# Fitting a nanobody to an Hsp90 activator homologue

A tyrosine sits on a loop of our target, beside a patch of tryptophans and a glycine-rich helical stretch. That surface belongs to an Actinomycetes protein annotated as Activator of Hsp90 ATPase homologue 1/2-like C-terminal domain-containing protein, and the binder is a 115-residue nanobody. Every structure and every change in binding here is computed, not measured.

Target sequence: MTAEQNRNRHLSAVPRDESESNPLDDAVMAEVTVRCPAPETFALFLDALADWWPLKDYSMAPGEVVDVEVDRRPGGAITEIRRDGSRARWGTLLTWEPPHRFAMDWHVTPGLEQTVITVTFKAVSPQVTKVSLVHSGWQGIDPARLGMQLGYTQGWTAILRCFTRSLESED

Starting nanobody: QVQLQESGGGLVQAGGSLRLSCAASGSTFDFDYYTWYRQAPGKQREWVATMTSDGITRYASSVEGRFTLSRDNAKNTVYLQMNSLKPEDTAVYYCNLGRFMAEYWGQGTQVTVSS

Computed backbone of the complex, before any changes:
């Protein structure tokens, strides 16, 4: 109910053609809670990205990716590195506010280049952090991509669970 | 590489039913999700229905209550049961298999609903 109303926040009251209706929610959201202090959680999320992200299944070249590099600065790229040495950019850091949040654009899926991923690390207590991911900007995307948006909801949830599991196995 | 094969399209009278199938071959993953789209001549492609890997389904308002998604995991196949068909349902129906960060398209199957 509320999500449907939010995705139509500028909707005209007068019916016209289907091109004026956008059924997409503006954002996809996922979050996890981890037993790790917020500054350390921020650092591990990025330092160990290539280790905890399921690269064999979820990358621009599944089965071919061996590493992900993060240039940790505003304007820095996040880049997958493949077995043959070729590279592809996932996106560019738009916001860099350690240890609290970062944001990046998303060039992984064609047509989503205007969307933004924001990841926020909030201390629930000194030893517990809530990691929240918001993938926004869907209102500017072709409304026929609703299926993709629903899949991204599932996908981001699965990705964050991989991060959680990596922290549980760390010694 | 994943390939998708749609089937089950055809000509049907208004009020009738069809079941579309989308069979996936090649490597598929537990997090794959399936989406049906349709495109009528001269119109933009529109979303019809999505089934996520954990069984959540959503339908466009124009088809909700008439169309039902289901799947057979053993056959790696998703079905779109289309009941109470209307002439405005006439379109080429496309199956899309999405996985996080990637997607694959079928060739489409024609559905024609006559009055």
């Amino acid at each position: 109910m509320t999500a449907e109303q939010n995705r139509n926040r500028h909707l005209s009251a007068v019916p016209r053609d289907e091109s004026e209706s956008n059924p997409l929610d503006d954002a996809v959201m996922a979050e996890v809670t981890v037993r790790c202090p917020a500054p350390e959680t921020f650092a591990l999320f990025l330092d160990a990205l290539a280790d905890w992200w399921p690269l064999k299944d979820y990358s621009m070249a599944p089965g071919e990716v061996v590493d992900v590099e993060v240039d940790r600065r505003p304007g820095g790229a996040i880049t997958e590195i493949r077995r043959d040495g070729s590279r592809a950019r996932w996106g560019t850091l738009l916001t860099w506010e350690p240890p609290h949040r970062f944001a990046m654009d998303w060039h992984v899926t064609p047509g989503l280049e205007q969307t933004v991923i924001t990841v926020t690390f909030k201390a629930v207590s000194p030893q517990v952090t809530k990691v929240s991911l918001v993938h926004s900007g869907w209102q500017g995307i072709d409304p026929a991509r609703l299926g993709m948006q629903l899949g991204y909801t599932q996908g981001w949830t699965a990705i964050l669970r991989c991060f959680t599991r990596s922290l549980e196995s760390e010694d | 590489q994943v390939q998708l094969q749609e089937s089950g399209g055809g000509l049907v009278q208004a009020g009738g039913s069809l079941r579309l199938s989308c069979a996936a071959s090649g490597s598929t993953f537990d997090f794959d999700y399936y989406t049906w789209y349709r495109q009528a001549p001269g119109k933009q492609r529109e979303w019809v229905a999505t089934m996520t890997s954990d069984g959540i389904t959503r339908y466009a308002s124009s088809v909700e209550g008439r169309f039902t998604l289901s799947r057979d995991n053993a056959k790696n196949t998703v079905y779109l049961q289309m009941n109470s068909l209307k002439p405005e349902d006439t379109a080429v129906y496309y199956c899309n298999l999405g996985r996080f960060m990637a997607e694959y398209w079928g060739q489409g199957t024609q559905v024609t609903v006559s009055s």

Numbering runs sequentially along each chain, not by an antibody scheme. Each trial makes a swap in the working design, the best nanobody so far. Swapped residues are always the binder's, and the residues they touch are the target's.

## Y33F

Problem: Tyr33 in CDR1 rests on target Gly151. I need a binder at least as good as the starting one. Does Y33F clear that bar?

Solution: Yes, it is predicted to match it, so Tyr33 stays. Phenylalanine covers Gly151 and also Met148, suggesting the hydroxyl is dispensable.

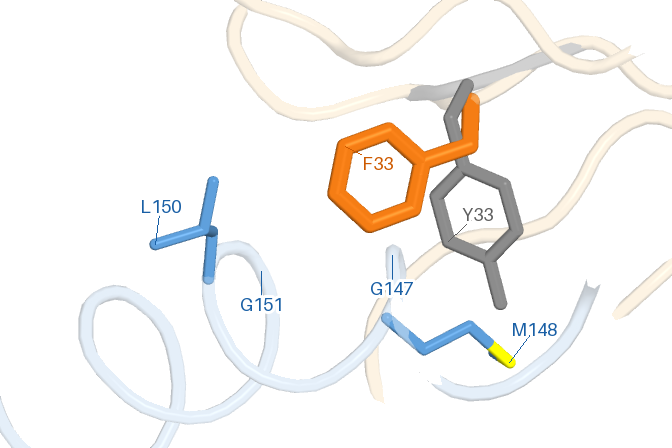
Y33F near target Met148 and Gly151, with the old side chain gray, the new one orange and target residues blue. In every panel, a dashed line is a polar contact in that particular model; the description keeps to bonds found in a majority of the models.

## D54S

Problem: Asp54 in CDR2 hydrogen-bonds to target Gln154. Does D54S reduce affinity?

Solution: No, predicted affinity stays about level, and Asp54 remains. Serine finds no stable partner and the pose shifts, so that bond seems to contribute little.

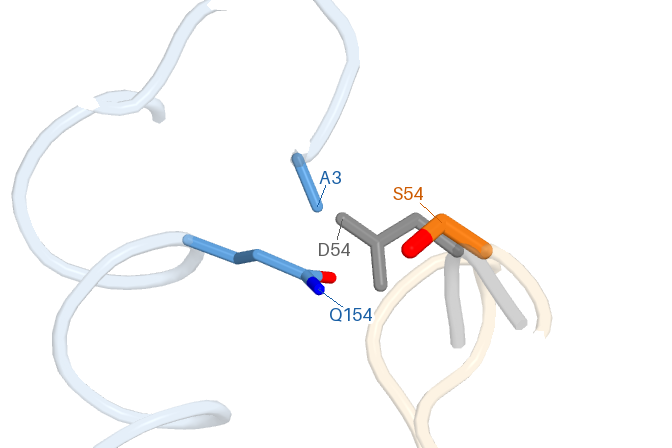
D54S with target Gln154 and Ala3.

## F100Y

Problem: Phe100 in CDR3 nestles among target Trp53, Tyr58, Tyr152, Gly155, Trp156 and Ile159. Is F100Y an improvement?

Solution: No, it is a predicted step backward. The model cannot place this variant reliably. Perhaps the pocket has no room for an added hydroxyl.

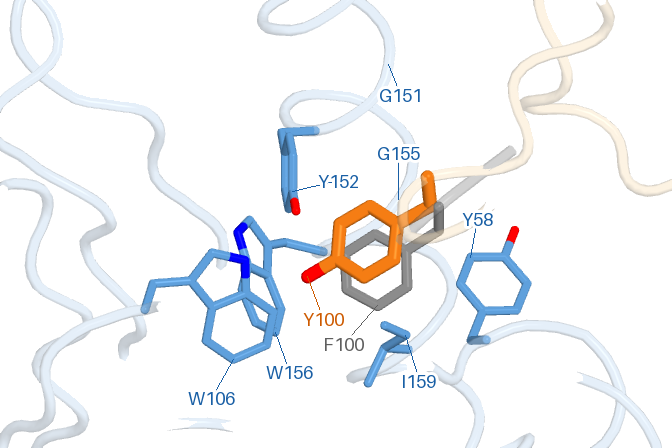
F100Y with target Tyr58, Tyr152 and Trp156.

## R99N

Problem: Arg99 in CDR3 has no consistent contact with the target. What would you expect from R99N?

Solution: Expect stronger binding, probably. Asparagine hydrogen-bonds to the backbone of target Asp57 and lies against Tyr58. Its short amide appears to suit a loop where the long arginine never settled. R99N enters the working design.

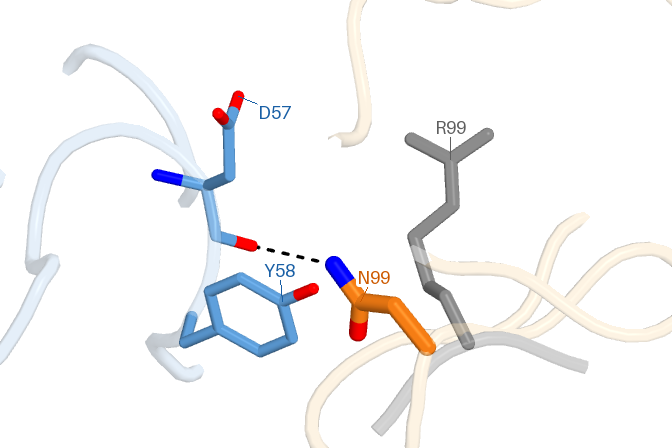
R99N with target Asp57 and Tyr58.

## M101L

Problem: Met101 in CDR3 reaches target Trp53, Tyr58, Ser59, Trp90, Trp106 and Val108. Could M101L give a tighter hold?

Solution: No, the predicted hold is looser. Leucine picks up Tyr152 and bonds through its backbone to Thr109, but loses the tryptophans. A branched side chain probably cannot thread as deeply as flexible methionine.

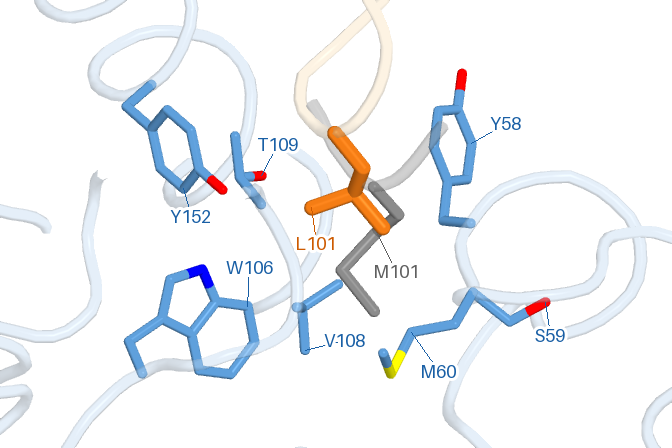
M101L with target Tyr58, Trp106, Val108 and Thr109.

## I56L

Problem: Ile56 in CDR2 only grazes target Leu150. Is the I56L variant at least as good as the working design?

Solution: Yes, it ties in the prediction, and Ile56 stays. Leucine makes fuller contact with Leu150 while binder Thr50 loses it, so the changes may cancel.

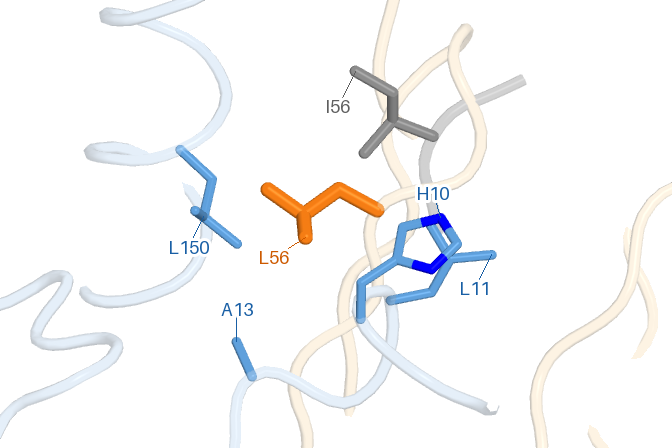
I56L with target Leu150, His10 and Leu11.

## F31S

Problem: Phe31 in CDR1 now lies against target Tyr58, Gln154 and Gly155, and its backbone hydrogen-bonds to Tyr58. Does F31S reduce affinity?

Solution: Yes, predicted affinity drops. Serine keeps the backbone bond and adds its own bond to Tyr58, but packs only against Gln154. The extra bond apparently cannot replace the ring's coverage.

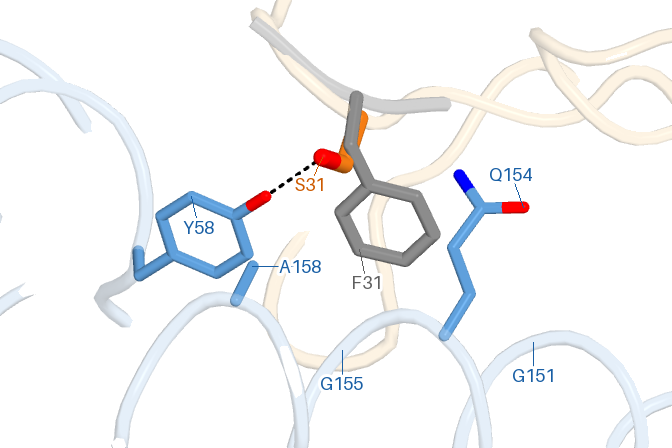
F31S with target Tyr58, Gln154 and Gly155.

## I56V

Problem: Binder Ile56 still just brushes target Leu150. Would I56V improve on the working design?

Solution: No, the two are predicted to be roughly equal, so nothing changes. Valine meets Leu150, as leucine did. This peripheral position seems indifferent to which branched hydrophobe it carries.

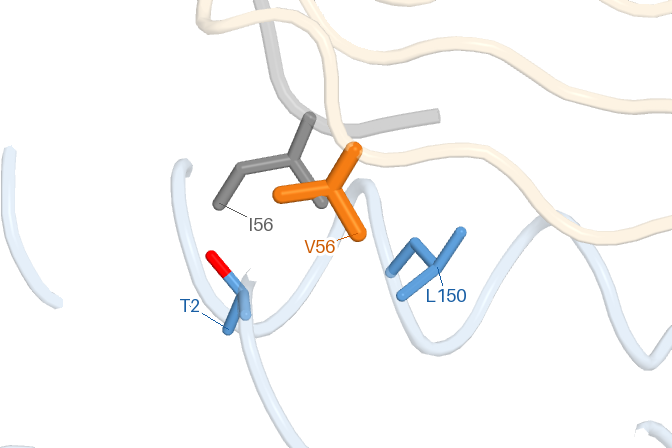
I56V with target Leu150 and Thr2.

## T52F

Problem: Thr52 in CDR2 sits against target Leu150. What should we expect from T52F?

Solution: Weaker binding is the prediction. The ring touches Leu150 and Gln154, but the pose moves. Binder Phe29 leaves target Asp57, and binder Phe31 loses its packing with Tyr58 and Gln154. The added bulk likely levers CDR1 out of position.

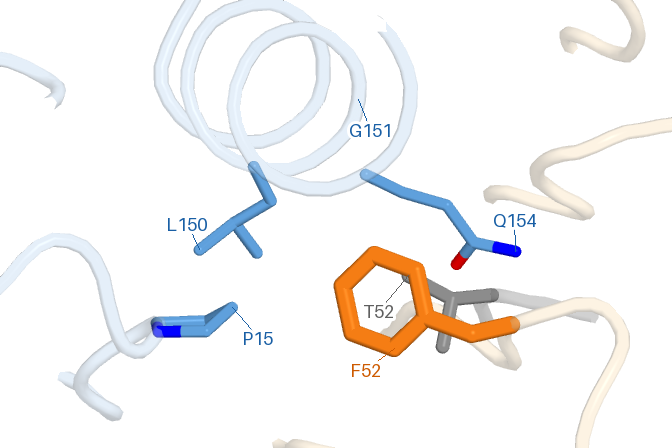
T52F with target Leu150, Gly151 and Gln154.

## F100N

Problem: Binder Phe100 now contacts target Tyr58, Tyr152, Gly155, Trp156 and Ile159, and its backbone hydrogen-bonds to Tyr152. Could F100N tighten the hold?

Solution: Yes, the predicted hold is far tighter, and F100N joins R99N in the working design. Asparagine keeps the backbone bond, still fits against Tyr152, Gly155 and Trp156, and adds a side-chain bond to Tyr152's backbone.

The pose shifts too. Binder Asp32 now bonds to target Tyr58 and binder Tyr33 reaches target Met148, while binder Phe31 gives up packing against Tyr58 and Gln154. A compact amide may let the nanobody seat better while satisfying a backbone group that phenylalanine's ring cannot.

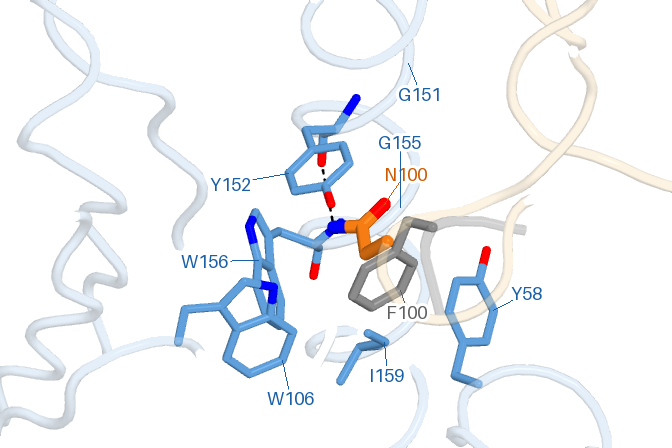
F100N with target Tyr152, Gly155 and Trp156.

## D30S

Problem: Asp30 in CDR1 has no lasting target contact. I need something no worse than the working design. Does D30S qualify?

Solution: Yes, it is predicted to draw level, and Asp30 stays. The pose shifts, but serine finds no partner either, so this side chain probably matters little.

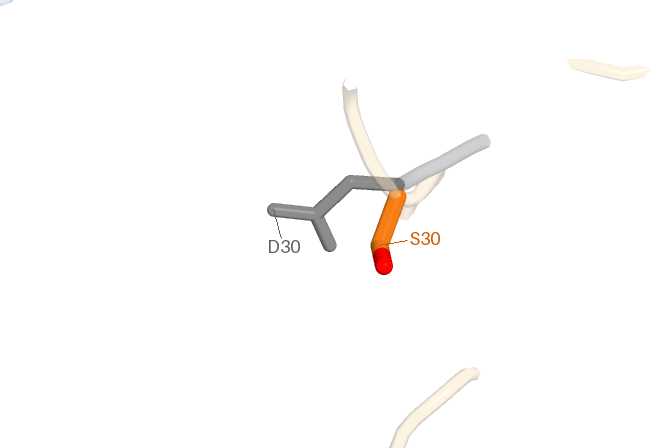
D30S, with no target residue close enough to draw.

## N100R

Problem: Binder Asn100 hydrogen-bonds to target Tyr152 and fits against Gly155 and Trp156. Does N100R reduce affinity?

Solution: Yes, predicted affinity falls sharply, and no trustworthy pose emerges. Arginine is long and charged, likely a poor fit for a tight, largely nonpolar pocket. Tyrosine's result also points to limited space.

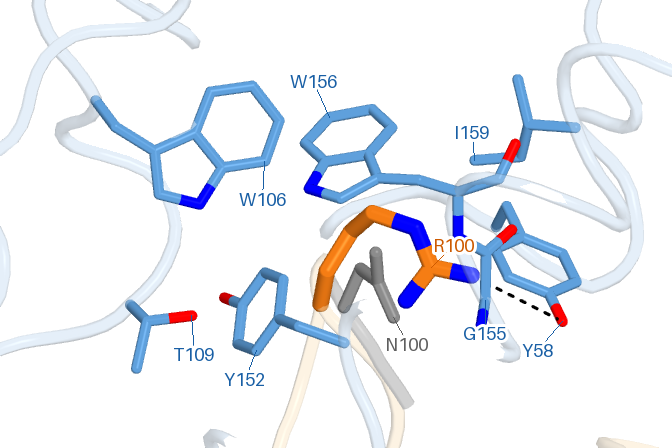
N100R with target Tyr152, Gly155 and Trp156.

## S53T

Problem: Ser53 in CDR2 hydrogen-bonds to target Gln154. Is S53T an improvement?

Solution: No, it is predicted to be about equal, and Ser53 remains. Threonine makes the same bond, presumably because it keeps the hydroxyl. New contacts from binder Phe29 to target Pro62 and binder Asp32 to target Gln154 bring no clear gain.

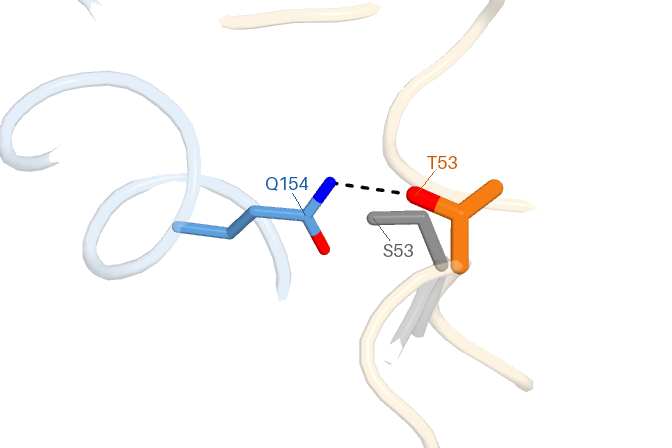
S53T with target Gln154.

## N99L

Problem: Binder Asn99 bonds to the backbone of target Asp57 and leans on Tyr58. What would you expect from N99L?

Solution: Expect much weaker binding. Leucine is similar in size but has no side-chain hydrogen-bonding group, and it only skims Asp57 and Tyr58. The pose shifts, and binder Asp32 loses Tyr58 too. The amide seems to anchor this part of the interface.

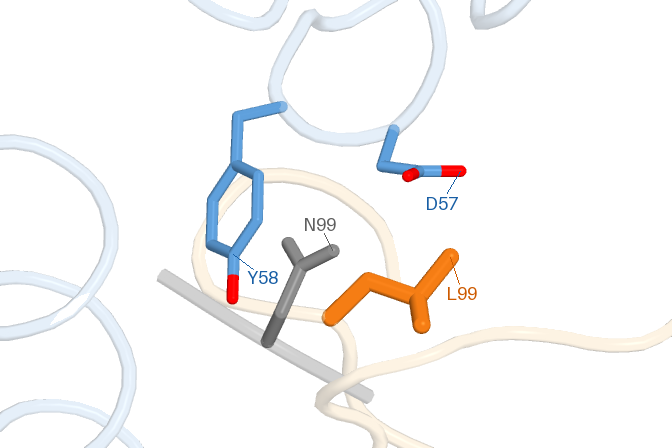
N99L with target Asp57 and Tyr58.

## M101S

Problem: Binder Met101 spans target Trp53, Tyr58, Ser59, Trp90, Trp106 and Val108. Could M101S give a tighter hold?

Solution: No, the modelled hold loosens. The pose moves, and serine reaches only Tyr58 and Ser59. Like leucine, it misses the tryptophans, which suggests that nonpolar reach is what counts here.

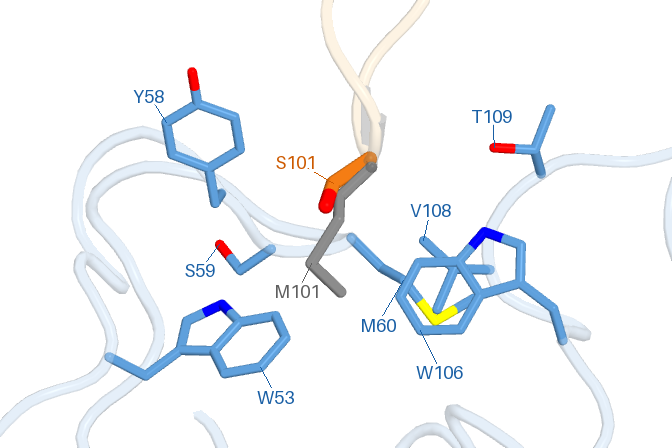
M101S with target Trp53, Tyr58, Ser59 and Trp106.

## Y33G

Problem: Binder Tyr33 now covers target Met148 and Gly151. Does Y33G at least match the working design?

Solution: No, it is predicted to fall short. Glycine makes no stable contact, the pose shifts, and binder Asn100 loses its side-chain bond to target Tyr152. Since phenylalanine was tolerated earlier, the ring probably braces the nanobody against the helix.

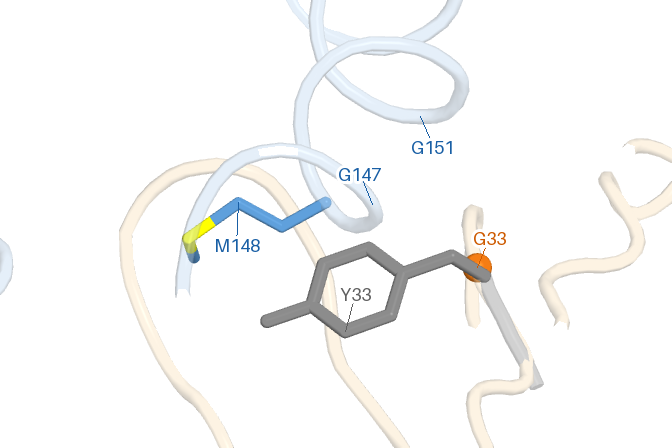
Y33G with target Gly147, Met148 and Gly151.

## A102N

Problem: Ala102 in CDR3 touches target Pro62. Does A102N reduce affinity?

Solution: No, predicted affinity hardly moves, and Ala102 stays. Asparagine trades Pro62 for hydrogen bonds to the backbone of Asp57 and Ser59. These may only repay the lost contact and the cost of shedding water.

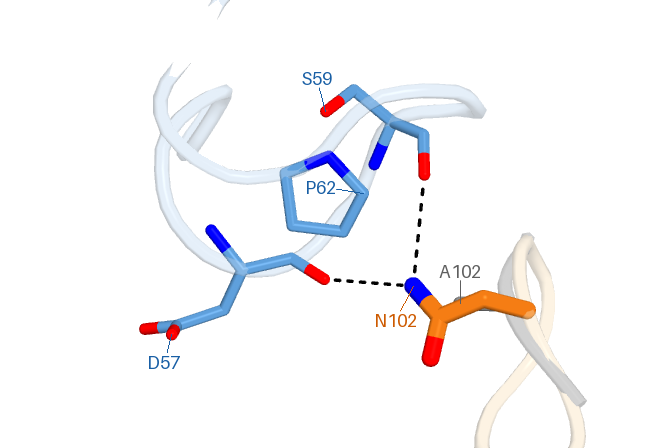
A102N with target Asp57, Ser59 and Pro62.

## T35D

Problem: Thr35 in CDR1 makes glancing contact with target Gly147. Is T35D an improvement?

Solution: No, the prediction is roughly even, so Thr35 remains. Aspartate only brushes Gly147 and Met148, and the shifted pose takes binder Arg58 off target Leu150. The contacts do not explain why the new charge is tolerated.

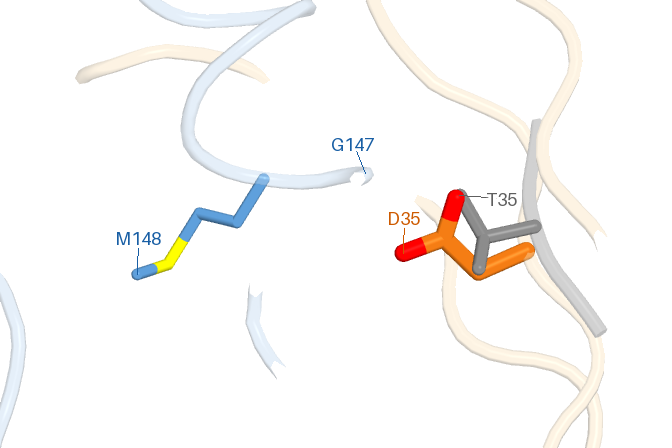
T35D with target Gly147 and Met148.

## The final design

The best design carries R99N and F100N. It is predicted to bind far better than the starting nanobody, and its interface is modelled with confidence.

Final sequence: QVQLQESGGGLVQAGGSLRLSCAASGSTFDFDYYTWYRQAPGKQREWVATMTSDGITRYASSVEGRFTLSRDNAKNTVYLQMNSLKPEDTAVYYCNLGNNMAEYWGQGTQVTVSS

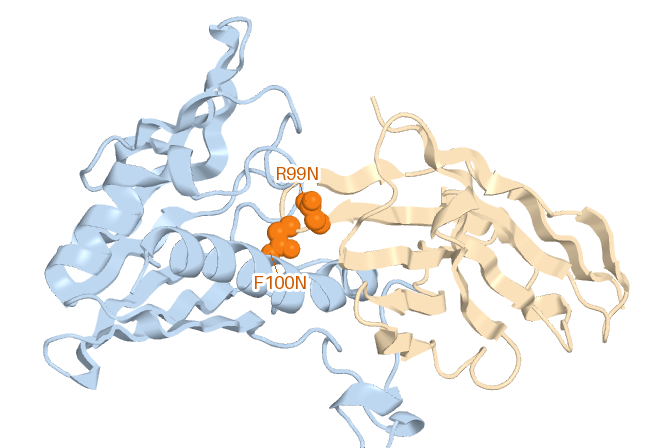
The final complex, with the target pale blue, the binder pale orange and the R99N and F100N side chains as orange spheres.

## What this target wants

The predictions favor a CDR3 that pairs short polar side chains with a long nonpolar one. Asparagine at binder position 99 bonds to the backbone of target Asp57, and asparagine at 100 bonds to that of target Tyr152. Methionine at 101 reaches in among target Trp53, Trp90 and Trp106.

Around that core, they favor an aromatic ring at binder position 33, over target Met148 and Gly151, and a small side chain at 52. Phenylalanine beats serine at 31, though that comparison predates F100N. Binder Tyr37 also bonds to the backbone of target Ala144, and binder Glu103 forms a salt bridge with target Arg145, but neither was varied. Binder positions 30, 35, 53, 54, 56 and 102 tolerate the swaps tried without a clear gain.

The predictions argue against leucine or arginine at 99, tyrosine or arginine at 100, leucine or serine at 101, glycine at 33 and phenylalanine at 52. They reward hydrogen bonds to the target's backbone at 99 and 100, but do not favor giving up packing at 31 or 101 for a new bond.